# Designing a minibinder for Herpetosiphon DprA-like DNA processing chain A

An arginine projects from a helix at one end of the binding site on DprA-like DNA processing chain A from Herpetosiphon. From there the site runs across loops to a group of strands bearing hydrophobic side chains and another arginine. The structures here are computed, not measured, so every effect on binding is a prediction.

Target sequence: MQPETMDRVRVVIAGAVRWTDAGAIQRTLAEFPSTTIVFHGDSPGCDRLAGQVANAMGLTVVPMKKSRADALQYPGEAWKGLNARMLACGADYVLIFHPNIEASHGSKHLAEQAQAAAIPVQIITGTVPVESRSEA

Starting binder: DELEEDVDEIEYIANNFDLNAEQLERLMEYAYDQMDRVAEAMERDYDRDNRDRYAQLGERLSELLQGLINQYAELKAADKLAQ

The two are predicted to dock like this:
Amino acid sequence: MQPETMDRVRVVIAGAVRWTDAGAIQRTLAEFPSTTIVFHGDSPGCDRLAGQVANAMGLTVVPMKKSRADALQYPGEAWKGLNARMLACGADYVLIFHPNIEASHGSKHLAEQAQAAAIPVQIITGTVPVESRSEA
Amino acid sequence: DELEEDVDEIEYIANNFDLNAEQLERLMEYAYDQMDRVAEAMERDYDRDNRDRYAQLGERLSELLQGLINQYAELKAADKLAQ
Repeated sequence: MQPETMDRVRVVIAGAVRWTDAGAIQRTLAEFPSTTIVFHGDSPGCDRLAGQVANAMGLTVVPMKKSRADALQYPGEAWKGLNARMLACGADYVLIFHPNIEASHGSKHLAEQAQAAAIPVQIITGTVPVESRSEA
Repeated sequence: DELEEDVDEIEYIANNFDLNAEQLERLMEYAYDQMDRVAEAMERDYDRDNRDRYAQLGERLSELLQGLINQYAELKAADKLAQ
């Protein structure tokens, strides 16, 4: 299918439900062509913020949904099915915005699945170290 | 049987028509609804043969949905360039 189709870059974005750094998303997406298609899981936080940022940058945004079939296949972890579906749609890159991916089974699973599929993964932790809880 | 006929209909439409973005959204939504119906049927049924049939339908729907999502994404991107 490669020779005659347009080569649009496809990016899957995931990350923390509490991610608020739109600038980090914008700076990262600025490295991609203006024809890039952004997929995300439509969760609060990073997903929806990334959709807003990507749309404002003129990129194409495709939100995706979990299904009941995902919940059946992965009880309590329906996001595993969503992650698999997003990657199966032909992702060229995975971007994860999370201050501490080790604390997130969902983001860690997405990264592992992408690596197993030989899809490049970039993890953006922001500008503030996550391990410091003295700020709370 | 009715679930399979509905899945067959999705496949036929996806493979034989040039759908616009709105039509693809509706077909994707319908495909998601059928995935939910299949999952609900599996939840209620303990018969191993029935569960195998539902799993096969779910896999077909997953593959069809993947193709629909890809078509939709490309159409949205093309529409954005055309303005």

Binder helix 2 initially meets that helical arginine, R68, along with target K65 and A69. Helix 3 stretches from target A88 and C89 across I37 and F39 to R8, R10 and T60. Each design makes replacements in the incumbent, the best design so far.

## 1. N70D and A77Q

In binder helix 3, N70 hydrogen-bonds to target R10 and touches C89, while A77 sits against target R8, I37 and T60. The pair is predicted to be strongly deleterious and is dropped. The variant has no reliable placement on the target. Polar glutamine may suit the surface around I37 poorly, but its effect cannot be separated from that of N70D.

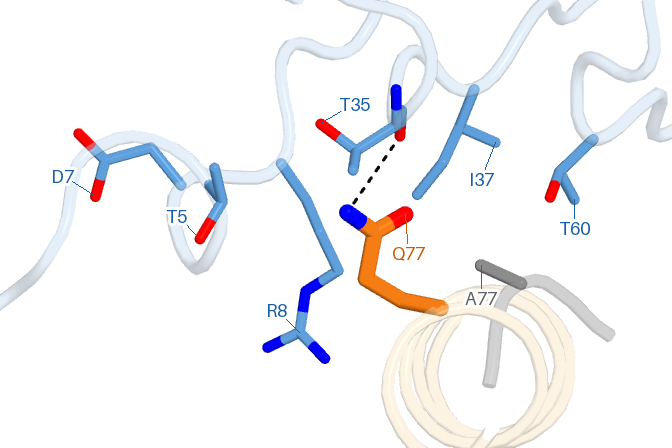
A77Q, with the old side chain in gray, the new one in orange and target residues including R8, I37 and T60 in blue. Dashes in these pictures mark polar contacts in a single prediction; a bond that most other predictions lack is treated as absent in the text.

## 2. K76M, A77V and K80M

Near the end of helix 3, K76 hydrogen-bonds to the backbone of target V61, A77 touches target R8, I37 and T60, and K80 lies along target G58, L59 and T60. Predicted affinity falls sharply, and the incumbent stays. No dependable bound arrangement emerges. Losing the lysine amino groups may remove useful polar interactions, although the valine could also contribute.

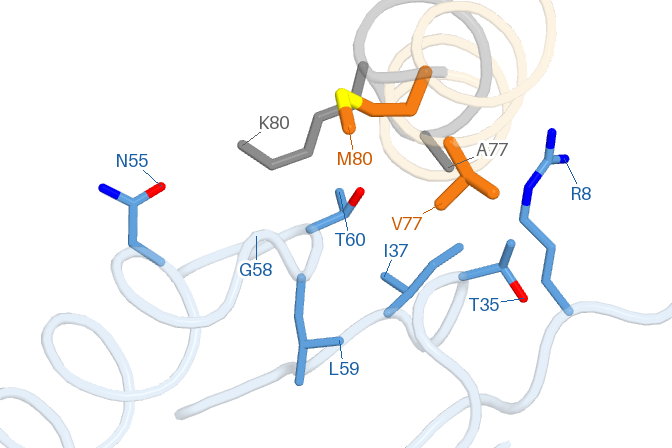
K80M and A77V near target I37, G58, L59 and T60, with the variant laid onto the earlier pose.

## 3. M35D and S62M

Binder M35, in helix 2, only grazes target S67, A69 and R85, and binder S62, in helix 3, has no lasting contact. This design is predicted to bind more tightly and becomes the incumbent.

D35 rests against target S67 and hydrogen-bonds to it and to the R68 backbone, while M62 lies against target S67 and R85. Binder Q66 gains a bond to the target R85 backbone, though D36 loses its bond to the R68 backbone and I69 leaves target C89. Aspartate plausibly suits the hydrogen-bond donors near the start of the target helix, and methionine may span a gap that serine cannot. Neither can be credited alone.

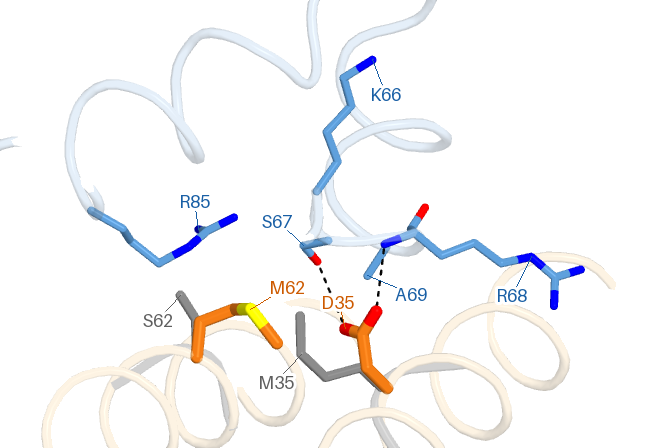
M35D and S62M near target S67, R68 and R85, with the old binder laid onto the new pose.

## 4. E74F

E74, in binder helix 3, forms salt bridges with target R8 and R10. The replacement is strongly disfavored by the calculation and is not kept. The binder's position becomes uncertain, probably because a bulky ring with no hydrogen-bonding group is a poor partner for these arginines.

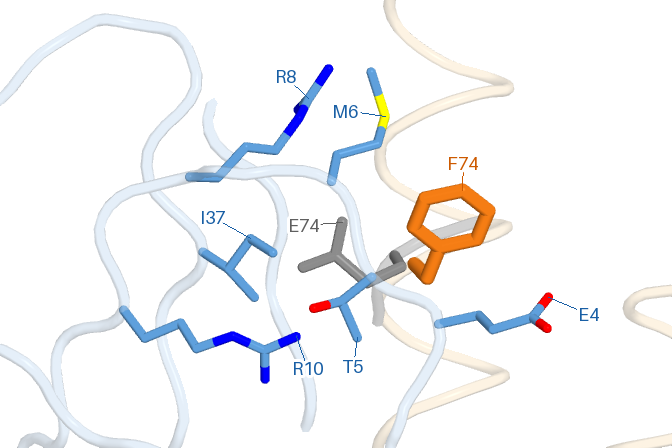
E74F beside target R8, R10 and I37.

## 5. Y46T

Y46 lies in a binder loop and has no persistent contact with the target. Predicted affinity rises, and T46 is carried forward. Threonine does not engage the target either, though binder E43 now touches target L72. The loop may influence how helix 2 sits, but the contacts offer no clear explanation.

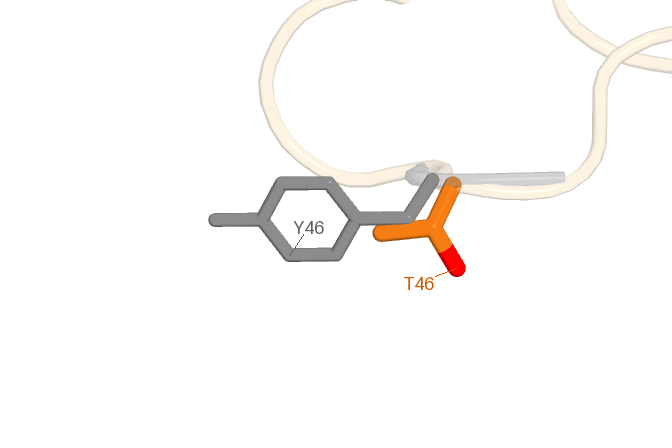
Y46T, with no target residue near enough to be drawn.

## 6. Y32K and K80N

Y32, in helix 2, leans on target K65 and hydrogen-bonds to its backbone, while K80 touches target L59 and T60. The result is a much poorer predicted binder, so both replacements are discarded. The complex cannot be modeled with confidence. A lysine beside target K65 may be repelled, and asparagine may be too short to replace K80.

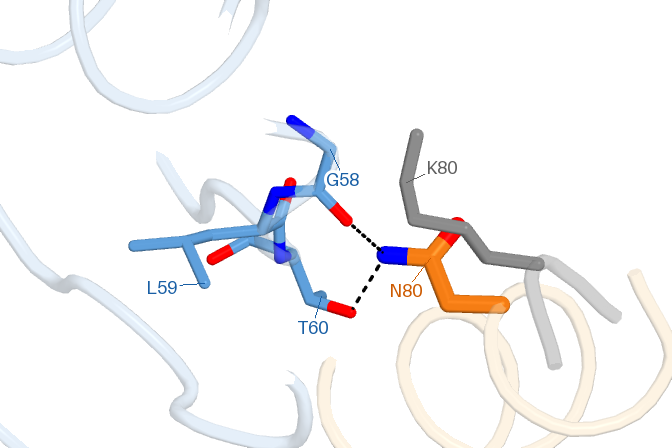
K80N beside target G58, L59 and T60.

## 7. Q66I and L81F

In helix 3, Q66 rests on target A88 and L81 just brushes target R8. The design is predicted to bind far more weakly, leaving the incumbent in place. I66 touches target R85 instead of A88, and F81 meets target T35. These contacts do not explain so large a loss or show which replacement causes it.

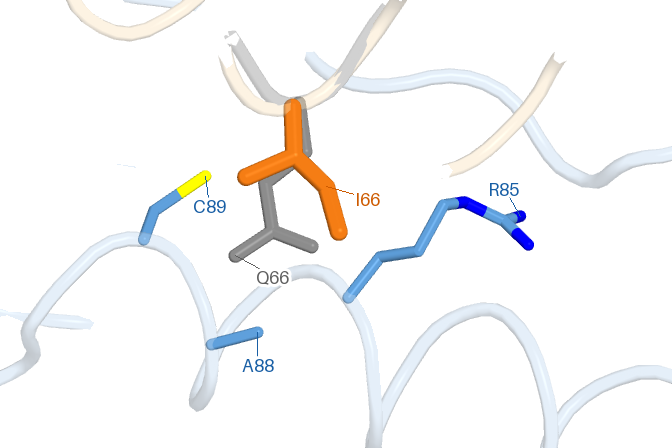
Q66I among target R85, A88 and C89.

## 8. K80R

Binder K80 lies against target L59 and T60. The replacement is predicted to be roughly neutral, and lysine stays. R80 hydrogen-bonds to the backbones of target N55, G58 and L59 and to the N55 side chain, but no longer touches T60, and binder N70 loses contact with target C89. The added bonds may do little more than replace bonds to water.

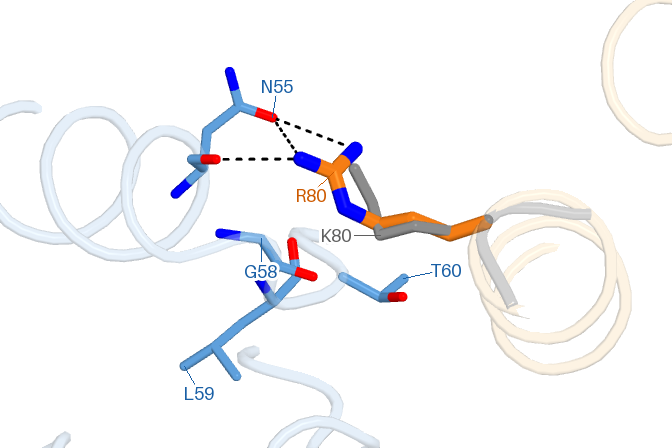
K80R beside target N55, G58, L59 and T60.

## 9. Q66V

Binder Q66 contacts target A88. Valine is favored by the calculation and joins the incumbent. V66 keeps the A88 contact and adds target R85. A compact nonpolar side chain seems to fit between the alanine methyl group and the arginine's hydrocarbon stem. The larger isoleucine in design 7 misses A88, although L81F clouds that comparison.

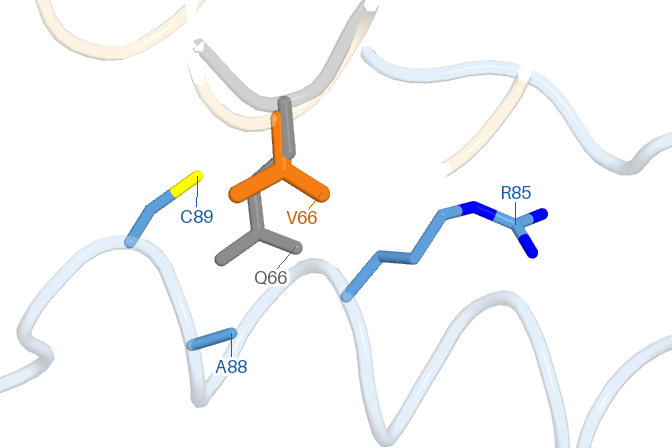
Q66V among target R85, A88 and C89.

## 10. E74Q

Binder E74 pairs its charge with target R8 and R10 and also lies against R10. Predicted affinity falls, so glutamate is retained. Q74 loses the salt bridges and scarcely reaches R10. Since the two side chains are similar in size, the likely cost is giving up the ionic interactions without forming a steady hydrogen bond in their place.

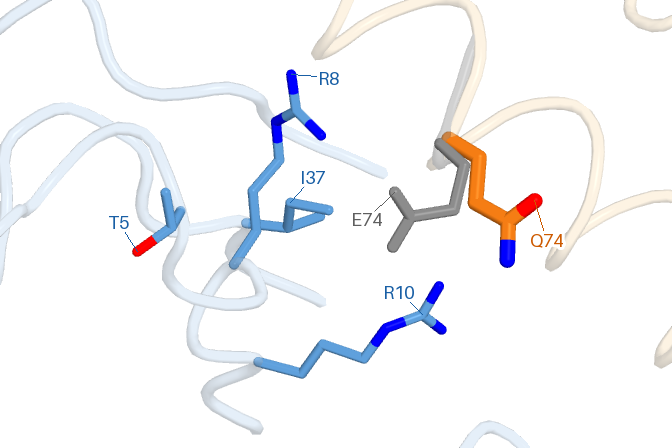
E74Q beside target R8 and R10.

## 11. M62N

M62, in binder helix 3, nestles against target S67 and R85. This replacement is predicted to be highly deleterious and is set aside. N62 hydrogen-bonds to R85 but leaves S67. Binder V66 gains target C89, while helix 2 loses the Y32 bond to target K65, the D35 packing against S67 and the M42 contact with target A69. Methionine's long nonpolar chain may help seat both helices.

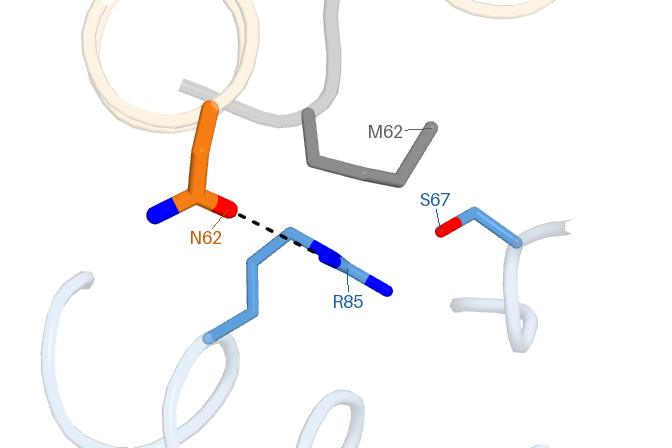
M62N beside target S67 and R85.

## 12. A39I

A39, in helix 2, sits against target R68. The variant is a poorer predicted binder, and alanine remains. I39 touches target R68, A69 and L72, and binder Y32, D35 and V66 pick up new contacts. However, D35 loses both its hydrogen bond and its packing with target S67, and M42 leaves target A69. The extra bulk probably shifts helix 2 out of a better fit.

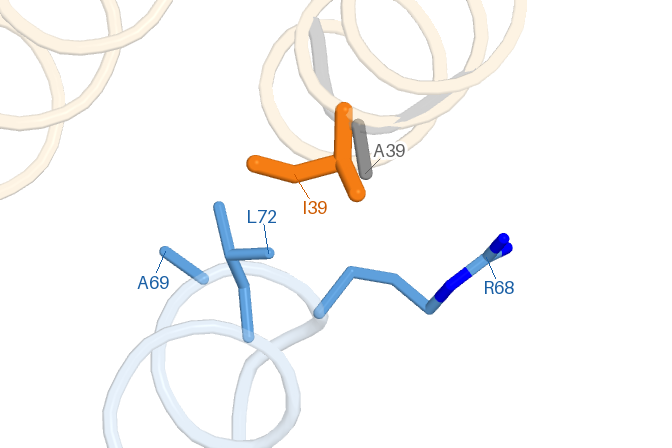
A39I near target R68, A69 and L72, with the old binder laid onto the new pose.

## 13. I69T, E74S and A77L

Along helix 3, I69 touches target F39, M64 and C89, E74 forms salt bridges with target R8 and R10, and A77 meets target R8, I37 and T60. Together the replacements are predicted to be beneficial, and all three enter the incumbent.

T69 keeps M64 and C89, S74 hydrogen-bonds to R10, and L77 covers target R8, T35 and I37. Binder K80 trades target L59 for a bond to the G58 backbone, L81 gains target T35, and N70 loses target C89. Leucine's broader surface may offset the lost salt bridges while serine preserves a polar link to R10, but the individual contributions are unresolved.

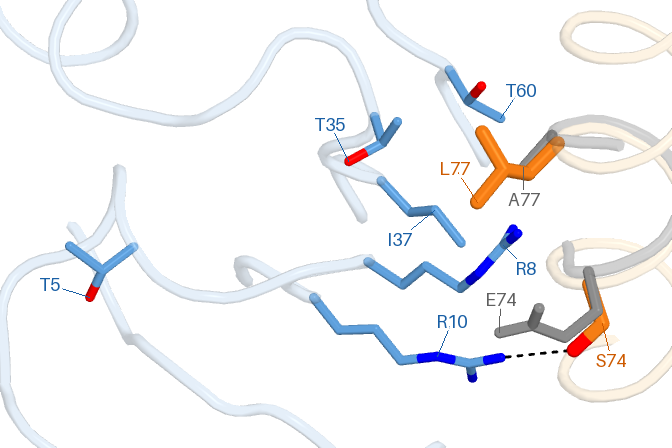
A77L and E74S near target R8, R10, T35 and I37.

## 14. D36A and A39V

In helix 2, D36 forms a salt bridge with target R68, and A39 rests on the same arginine. The design is predicted to bind more weakly and is not adopted. A36 touches R68 without pairing with its charge, and V39 extends to target A69 and L72. Binder Y32, D35 and M62 gain contacts, but D35 lets go of target S67 and M42 of target A69. The resemblance to design 12 suggests crowding at position 39, perhaps compounded by the missing salt bridge.

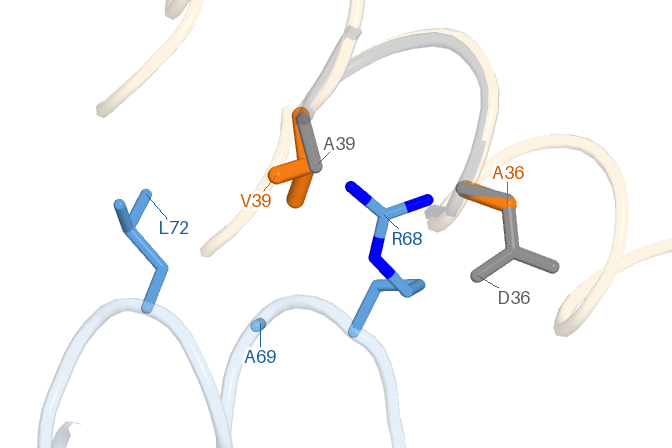
A39V and D36A near target R68, A69 and L72, with the old binder laid onto the new pose.

## 15. E2K, N16H and A39V

E2 and N16, in binder helix 1, make no sustained target contact, while A39 touches target R68. Predicted affinity falls steeply, and the incumbent stands. K2 and H16 stay out of the interface, and V39 meets target R68 and L72. The D36 salt bridge disappears, as does the packing of D35 against target S67 and of M42 against target A69. Valine may again disturb helix 2, though indirect effects from helix 1 cannot be excluded.

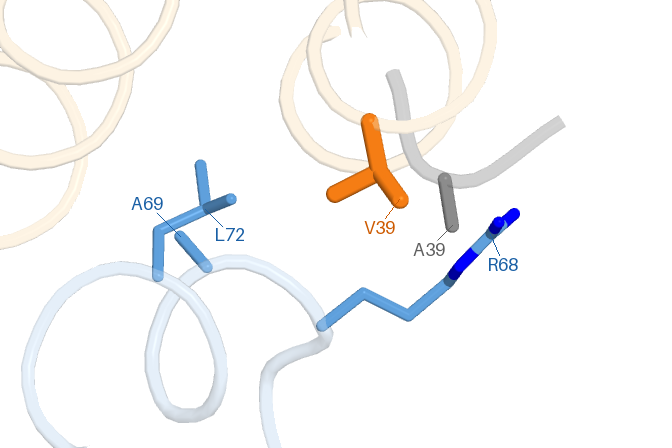
A39V beside target R68, A69 and L72.

## 16. D36G

Binder D36 makes an ion pair with target R68. The calculation heavily disfavors glycine, so aspartate stays. G36 hardly contacts R68. Binder A39 gains target L72 and V66 gains target C89, but Y32 loses its hold on target K65 and D35 no longer rests against target S67. Besides removing the charge, glycine may loosen the helix that positions these neighbors.

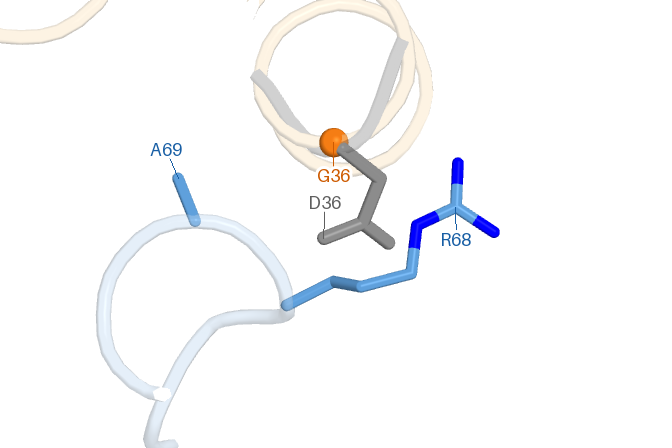
D36G near target R68 and A69, with the old binder laid onto the new pose.

## 17. D36A, A39V and K80R

Binder D36 and A39 both engage target R68, while K80 bonds to the target G58 backbone and touches T60. The combination is predicted to be deleterious, and the incumbent is unchanged.

A36 only skims R68, while V39 stays against it. R80 touches target G58 and hydrogen-bonds to T60 and the S34 and G58 backbones, and N70 regains target C89. Binder D35 shifts from target S67 toward R68 and A69, and binder E40 loses its salt bridge with R68. The new bonds at position 80 apparently fail to make up for the disruption along helix 2.

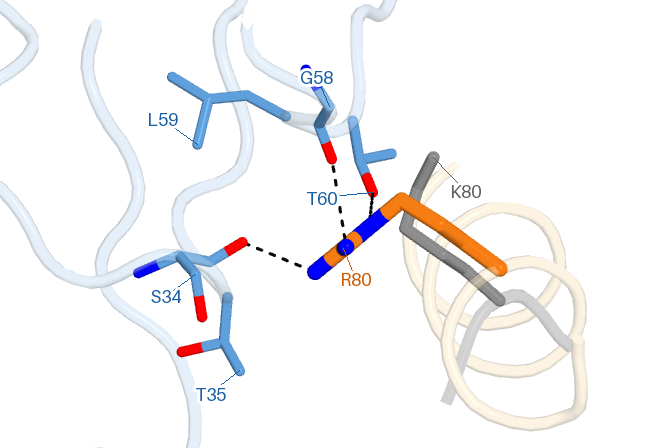
K80R beside target S34, G58 and T60.

## The resulting binder

Design 13 is the best overall and is predicted to bind far more tightly than the start. It carries M35D, Y46T, S62M, Q66V, I69T, E74S and A77L.

Final binder: DELEEDVDEIEYIANNFDLNAEQLERLMEYAYDQDDRVAEAMERDTDRDNRDRYAQLGERLMELLVGLTNQYASLKLADKLAQ

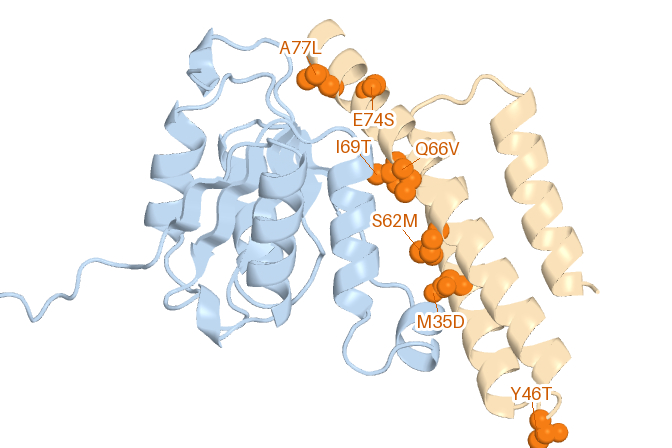
The whole final complex, with the target in pale blue, the binder in pale orange and side chains that differ from the start as orange spheres.

## What this target wants from a binder

On helix 2, the predictions favor an acidic face toward target S67 and R68. Binder D35 supplies hydrogen bonds and D36 and E40 supply salt bridges, flanked by Y32 on target K65 and M42 on target A69 and L72. Position 39 appears best kept small, since every design with valine or isoleucine there is a poorer predicted binder.

On helix 3, the favored side chains are a long nonpolar methionine at 62, against target S67 and R85, and a compact valine at 66, against R85 and A88. Binder T69, Y72, A73 and L77 cover the hydrophobic surface formed by target M64, V62, F39 and I37. Binder N70 and S74 offer polar partners to target R10, so position 74 need not be charged in this setting. Binder K76 and K80 reach the target backbone, and arginine is predicted to serve about as well at 80.

The predictions argue against glycine at binder position 36, branched bulk at 39, asparagine at 62, and phenylalanine or glutamine at 74. They also disfavor designs that gain new contacts while pulling binder D35 away from target S67.